Our target is a toxin from Rhodopseudomonas.

Its sequence: MARKFRLSEQAEADLNSIWRYIASADVRAANGQIDRLTEAMDLLAEAPLAGRARPEFGAQLRSFFLRGYTIFYVVTPGGIEIARVLHERMDIDPADFS

The starting nanobody, numbered sequentially rather than by an antibody scheme: QVQLQESGGGLVQPGGSLRLSCAASGRTEGRLAMSWFRQAPGKEREFVAVASWIIDIEFYADSVQGRFTVSRDDAKNTVYLQMNSLKPEDTAVYYCAIRVRIGRFEKYRYWGQGTQVTVSA

Every structure and binding effect here is computed, not measured.

Round one combines p.Ser52Ile, p.Ile55Gln and p.Phe59Met in CDR2 with p.Arg101Tyr in CDR3. The variant is predicted to be a far worse binder than the start, with no reliable pose. Originally, the binder's Ile55 and Phe59 cover a greasy target patch around Leu43, Phe64 and Leu66, and its Arg101 pairs with the target's Asp35. Disturbing both could be costly, but we cannot single out one mutation.

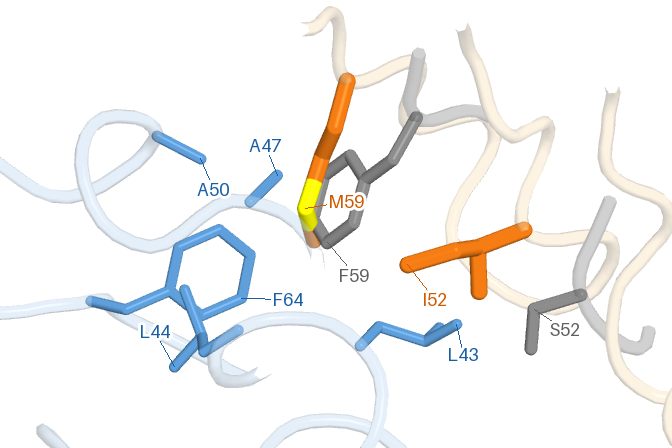
Mutations p.Phe59Met and p.Ser52Ile near the target's Leu43, Ala47 and Phe64, with old side chains gray, new ones orange and target residues blue. Each close-up shows one of several predicted models, with close polar atoms joined by dashes; only those that persist from model to model count as bonds in the text.

Round two tries p.Arg99Tyr in CDR3, which greatly destabilizes the modelled complex. The arginine forms salt bridges with the target's Glu39 and Asp42, and with tyrosine no dependable pose emerges. In this starting context, the interface seems to lean on those bridges.

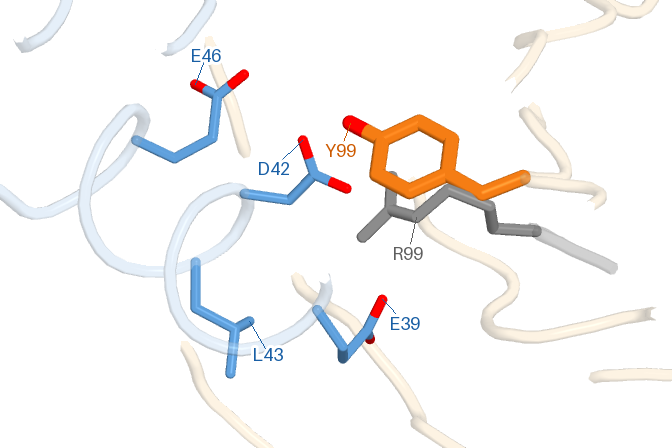
Mutation p.Arg99Tyr beside the target's Glu39, Asp42, Leu43 and Glu46.

With p.Ile54Val, p.Ile55Asp, p.Arg104Tyr and p.Arg109Pro, the binder is expected to grip far worse, again without a trustworthy pose. Its Ile55 originally lies against the target's Ala40, Leu43 and Leu66, an uninviting place for a charge. Still, Ile54's contacts with the target helix and Arg104's with target Trp19 are also at stake.

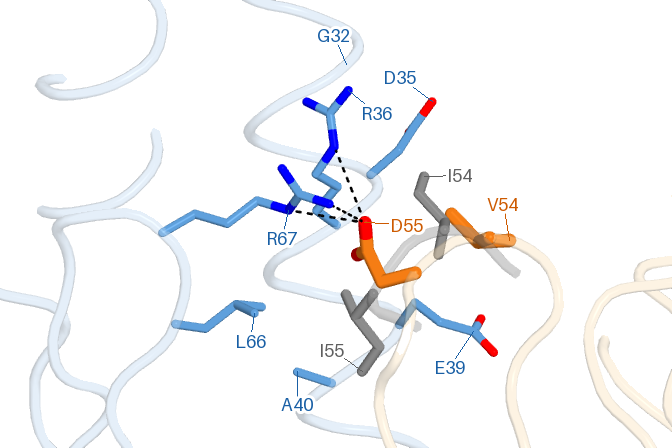
Mutations p.Ile55Asp and p.Ile54Val near the target's Arg36, Glu39, Ala40 and Leu66.

Round four makes p.Ile55Leu alone, and the computed complex holds about as before. Leucine keeps the target's Arg36, Ala40 and Leu66, trading Leu43 for Glu39. Either hydrophobic shape apparently serves. The start remains our working design.

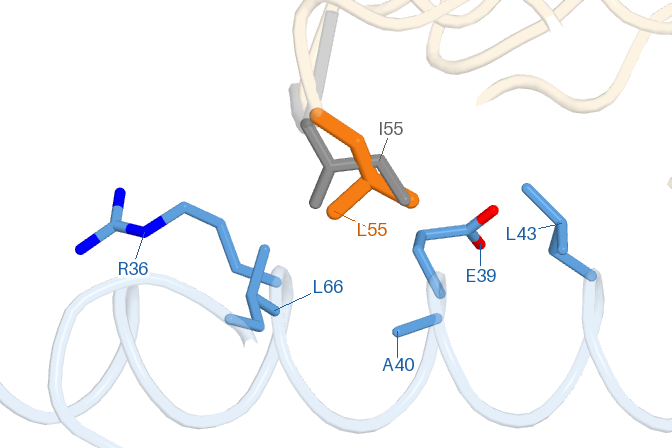
Mutation p.Ile55Leu among the target's Arg36, Glu39, Ala40, Leu43 and Leu66.

Next comes p.Ala33Leu in CDR1, which makes a better predicted binder than the working design. Alanine only grazes the target's Glu39, whereas leucine reaches Asp42 and Leu43, plausibly filling spare room against the helix. The pose shifts: the binder's Ser52 gains a hydrogen bond to Glu39, while its Phe59 leaves Leu43. We keep this mutation.

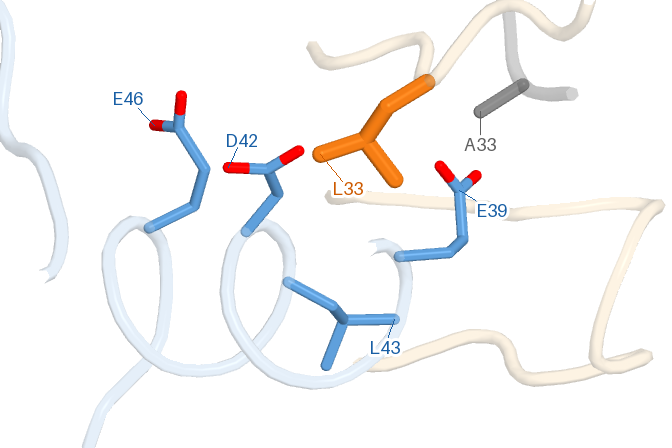
Mutation p.Ala33Leu facing the target's Glu39, Asp42 and Leu43.

After p.Lys107Arg in CDR3, the binder shows a predicted gain in affinity. Both side chains rest on the target's Asp42 and form a salt bridge with it, so the local contacts do not explain the gain. The loop may sit better, since the binder's Arg104 now hydrogen-bonds to target Asn31 and its Phe105 meets target Leu7. Arg107 joins the working design.

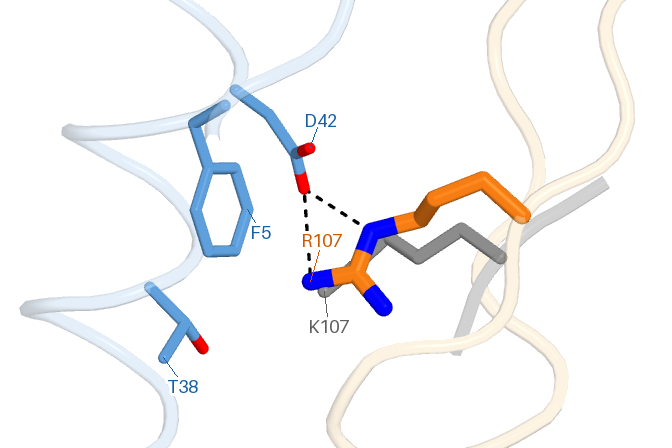
Mutation p.Lys107Arg near the target's Phe5, Thr38 and Asp42.

Round seven tests p.Ser35Asp in CDR1, and the variant is modelled as about as good a binder as the working design. Serine brushes the target's Glu46, while aspartate finds no lasting partner. Framework contacts appear near the target's N-terminus and others vanish, perhaps cancelling out. Serine stays.

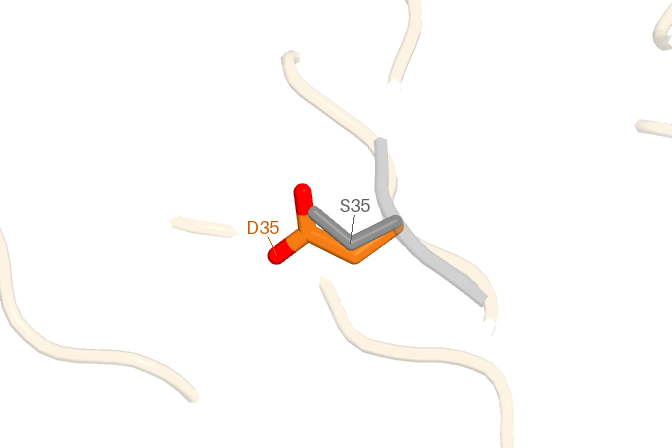
Mutation p.Ser35Asp, with the old binder laid onto the new pose and no target residue close enough to draw.

Round eight pairs p.Leu32Ser in CDR1 with p.Arg109Ser in CDR3, and the predicted outcome is a more stable complex. The binder's Ser32 hydrogen-bonds to the target's Glu39, which leucine hardly reached, while position 109 gives up a salt bridge with target Glu46. A hydroxyl suits a carboxylate, but neither mutation is tested alone. Both carry forward.

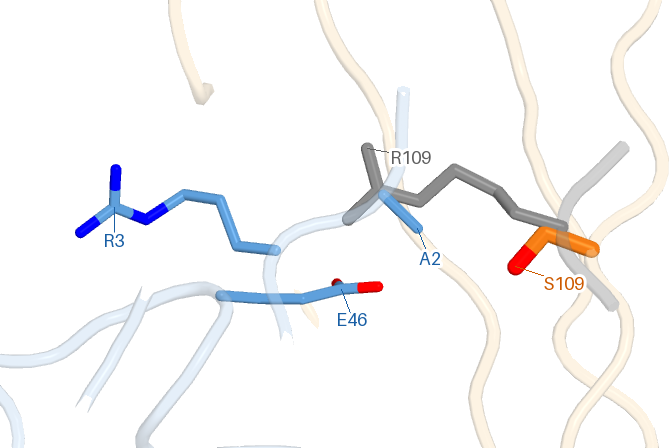
Mutation p.Arg109Ser near the target's Ala2, Arg3 and Glu46.

With p.Ile54Ala and p.Arg99Tyr, the binder is expected to grip about the same. Alanine largely lets go of the target's Glu39. Arg99, which by now bridges to the target's Asp42 and Glu46, gives way to a tyrosine that lies against Glu46 and hydrogen-bonds to it. Unlike in round two, the pose survives, perhaps because the adopted mutations support it. We keep neither change.

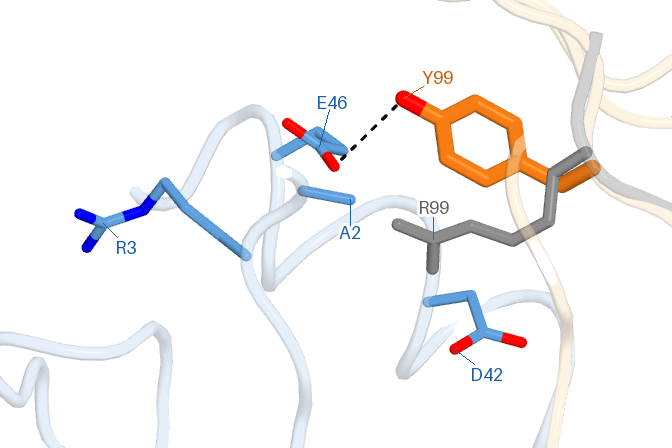
Mutation p.Arg99Tyr near the target's Arg3, Asp42 and Glu46.

Round ten tries p.Arg99Glu, and the modelled complex weakens. The salt bridges disappear, and a negative charge now sits close to the target's Glu46. The binder's Ser32 and Ser35 also lose their hydrogen bonds. Since neutral tyrosine was tolerated, repulsion is a likelier explanation than the missing arginine alone.

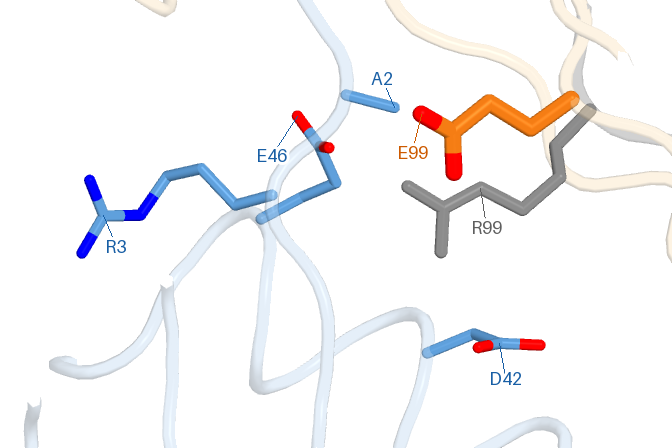
Mutation p.Arg99Glu near the target's Asp42 and Glu46.

Now take p.Trp53Arg, p.Ile54Glu, p.Ile57Leu and p.Ser109Met, which together make a roughly equivalent binder in the prediction. Position 53 remains marginal, and Leu57 covers the target's Leu43 and Phe64 just as isoleucine does. Glu54 touches more of the helix but approaches the like charges of target Asp35 and Glu39, while Met109 settles on target Ala2. Added packing may offset repulsion, and the working design stands.

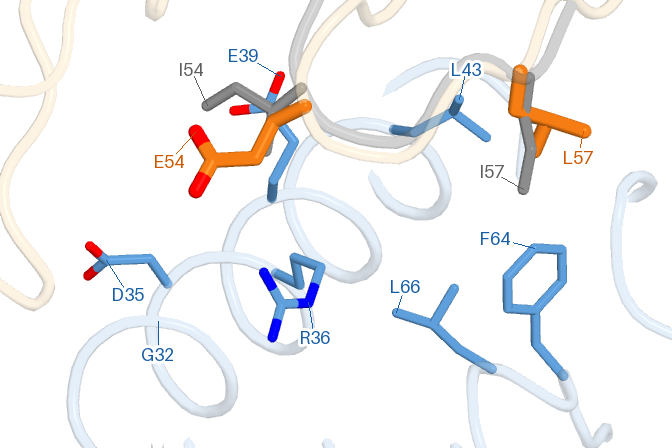
Mutations p.Ile54Glu and p.Ile57Leu near the target's Asp35, Glu39, Leu43 and Phe64.

After p.Leu33Phe, p.Val50Ile, p.Phe59Leu and p.Arg101Lys, the binder shows a large predicted loss in affinity. Phe33 keeps only the target's Asp42, losing Glu39 and Leu43, while Ile50 adds Glu46. Leu59 exchanges the target's Ala47 and Leu49 for Leu43. Lys101 retains the salt bridge to target Asp35 but lacks arginine's hydrogen bonds to that residue's backbone and to Thr38. Several fitted contacts go together, so the blame cannot be divided.

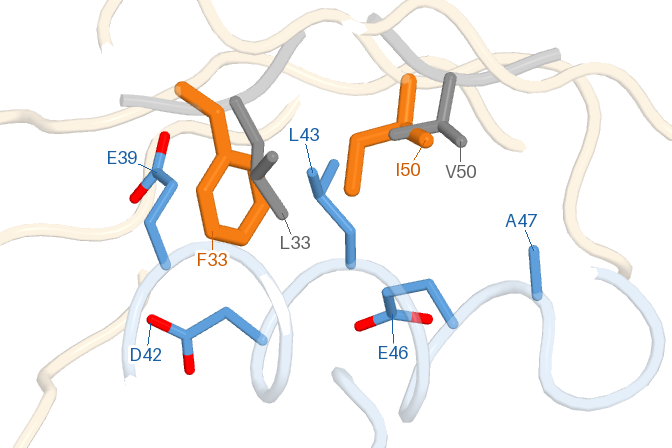
Mutations p.Leu33Phe and p.Val50Ile facing the target's Glu39, Asp42, Leu43 and Glu46.

Round thirteen makes p.Ser35Arg, and the variant is computed to be a worse binder than the working design. Serine's hydrogen bond to the target's Glu46 becomes a salt bridge, but the binder's Leu33 loses target Glu39 and its Arg101 loosens on target Asp35. Given that the smaller aspartate was tolerated, arginine's bulk may be disturbing the fit.

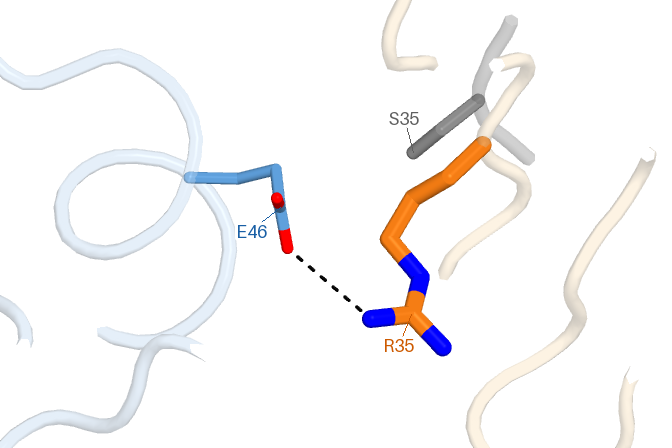
Mutation p.Ser35Arg beside the target's Glu46.

Round fourteen returns to p.Arg99Tyr on its own, which leaves the predicted stability essentially unchanged. Tyrosine again packs and hydrogen-bonds at the target's Glu46, apparently making up for the lost salt bridges. So the same mutation can be very costly in one background and neutral in another. Arginine stays.

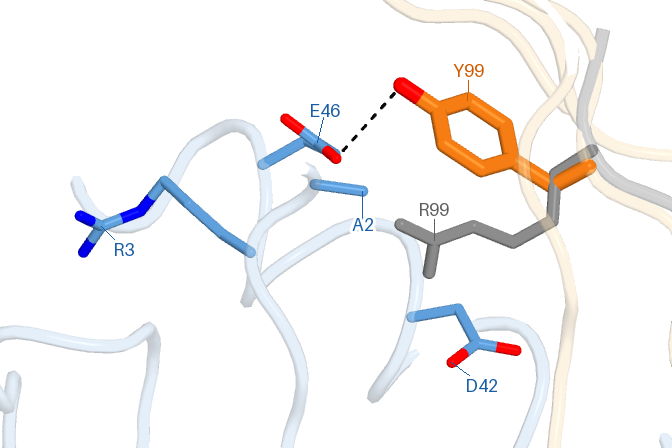
Mutation p.Arg99Tyr near the target's Ala2, Arg3, Asp42 and Glu46.

With p.Trp53Lys and p.Ile54Tyr, the modelled grip is about the same. Lys53 has no persistent target contact. Tyr54 spreads across the target's Asp35, Arg36 and Glu39 and hydrogen-bonds to the backbone of its Gly32, but the binder's Ser32 and Ser35 lose their hydrogen bonds. This looks like an even trade, and we adopt neither.

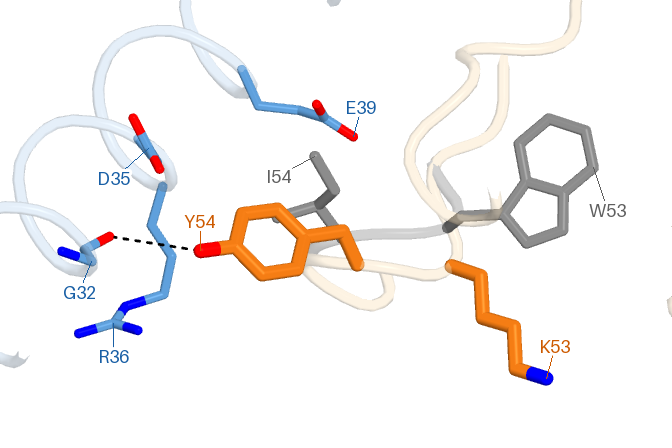
Mutations p.Ile54Tyr and p.Trp53Lys near the target's Gly32, Asp35, Arg36 and Glu39.

Round sixteen combines p.Ile54Ala, p.Arg99Tyr, p.Tyr108Lys and p.Ser109Lys, and the predicted complex strengthens. Ala54 only skims the target, Tyr99 engages target Glu46, and position 108 makes no stable contact before or after. Lys109 adds a salt bridge to Glu46, where the binder's framework Phe37 and Phe47 now also pack. The first two mutations were neutral in round nine, which points to the lysines, at least in this combination. Lys109 may replace the charge removed at 99, though it is not tested alone. All four are kept.

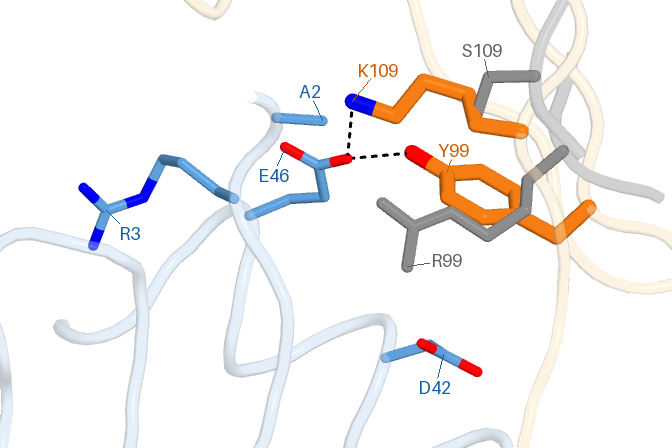
Mutations p.Arg99Tyr and p.Ser109Lys near the target's Asp42 and Glu46.

That gives the best design overall, predicted to bind far better than the start and with a confidently modelled interface: QVQLQESGGGLVQPGGSLRLSCAASGRTEGRSLMSWFRQAPGKEREFVAVASWAIDIEFYADSVQGRFTVSRDDAKNTVYLQMNSLKPEDTAVYYCAIYVRIGRFERKKYWGQGTQVTVSA

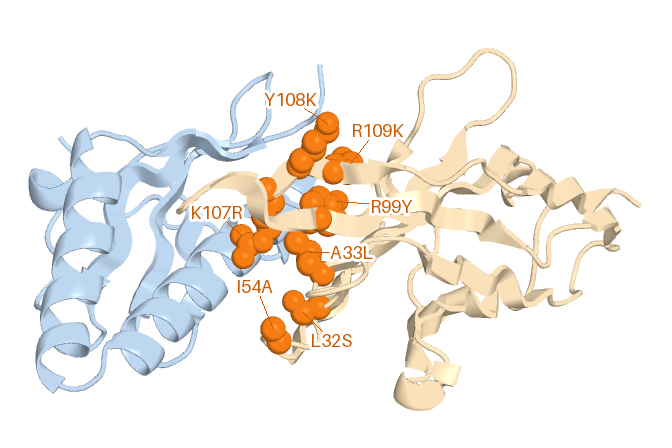
The whole final complex, with the target pale blue, the binder pale orange and side chains that differ from the start as orange spheres.

So what does this target want? The predictions favor a binder that follows its acidic helix with positive charges and hydrogen-bond donors: Arg101 for the target's Asp35, Ser32 and Ser52 for Glu39, Arg107 for Thr38 and Asp42, and Tyr99 with Lys109 for Glu46. They also favor hydrophobic cover. The binder's Leu33, Val50 and Ile57 gather on target Leu43, isoleucine or leucine at 55 meets Ala40 and Leu66, Phe59 covers Ala47, Leu49 and Ala50, and Phe105 reaches Leu7, Leu15 and Ile34. Binder positions 53 and 54 appear forgiving.

The predictions argue against glutamate at binder position 99, bulky arginine at 35, and removing Arg99 before the rest of the interface is reinforced. Polar residues at 55 and replacements of Leu33, Phe59 or Arg101 also deserve caution, although those are tried only alongside other mutations.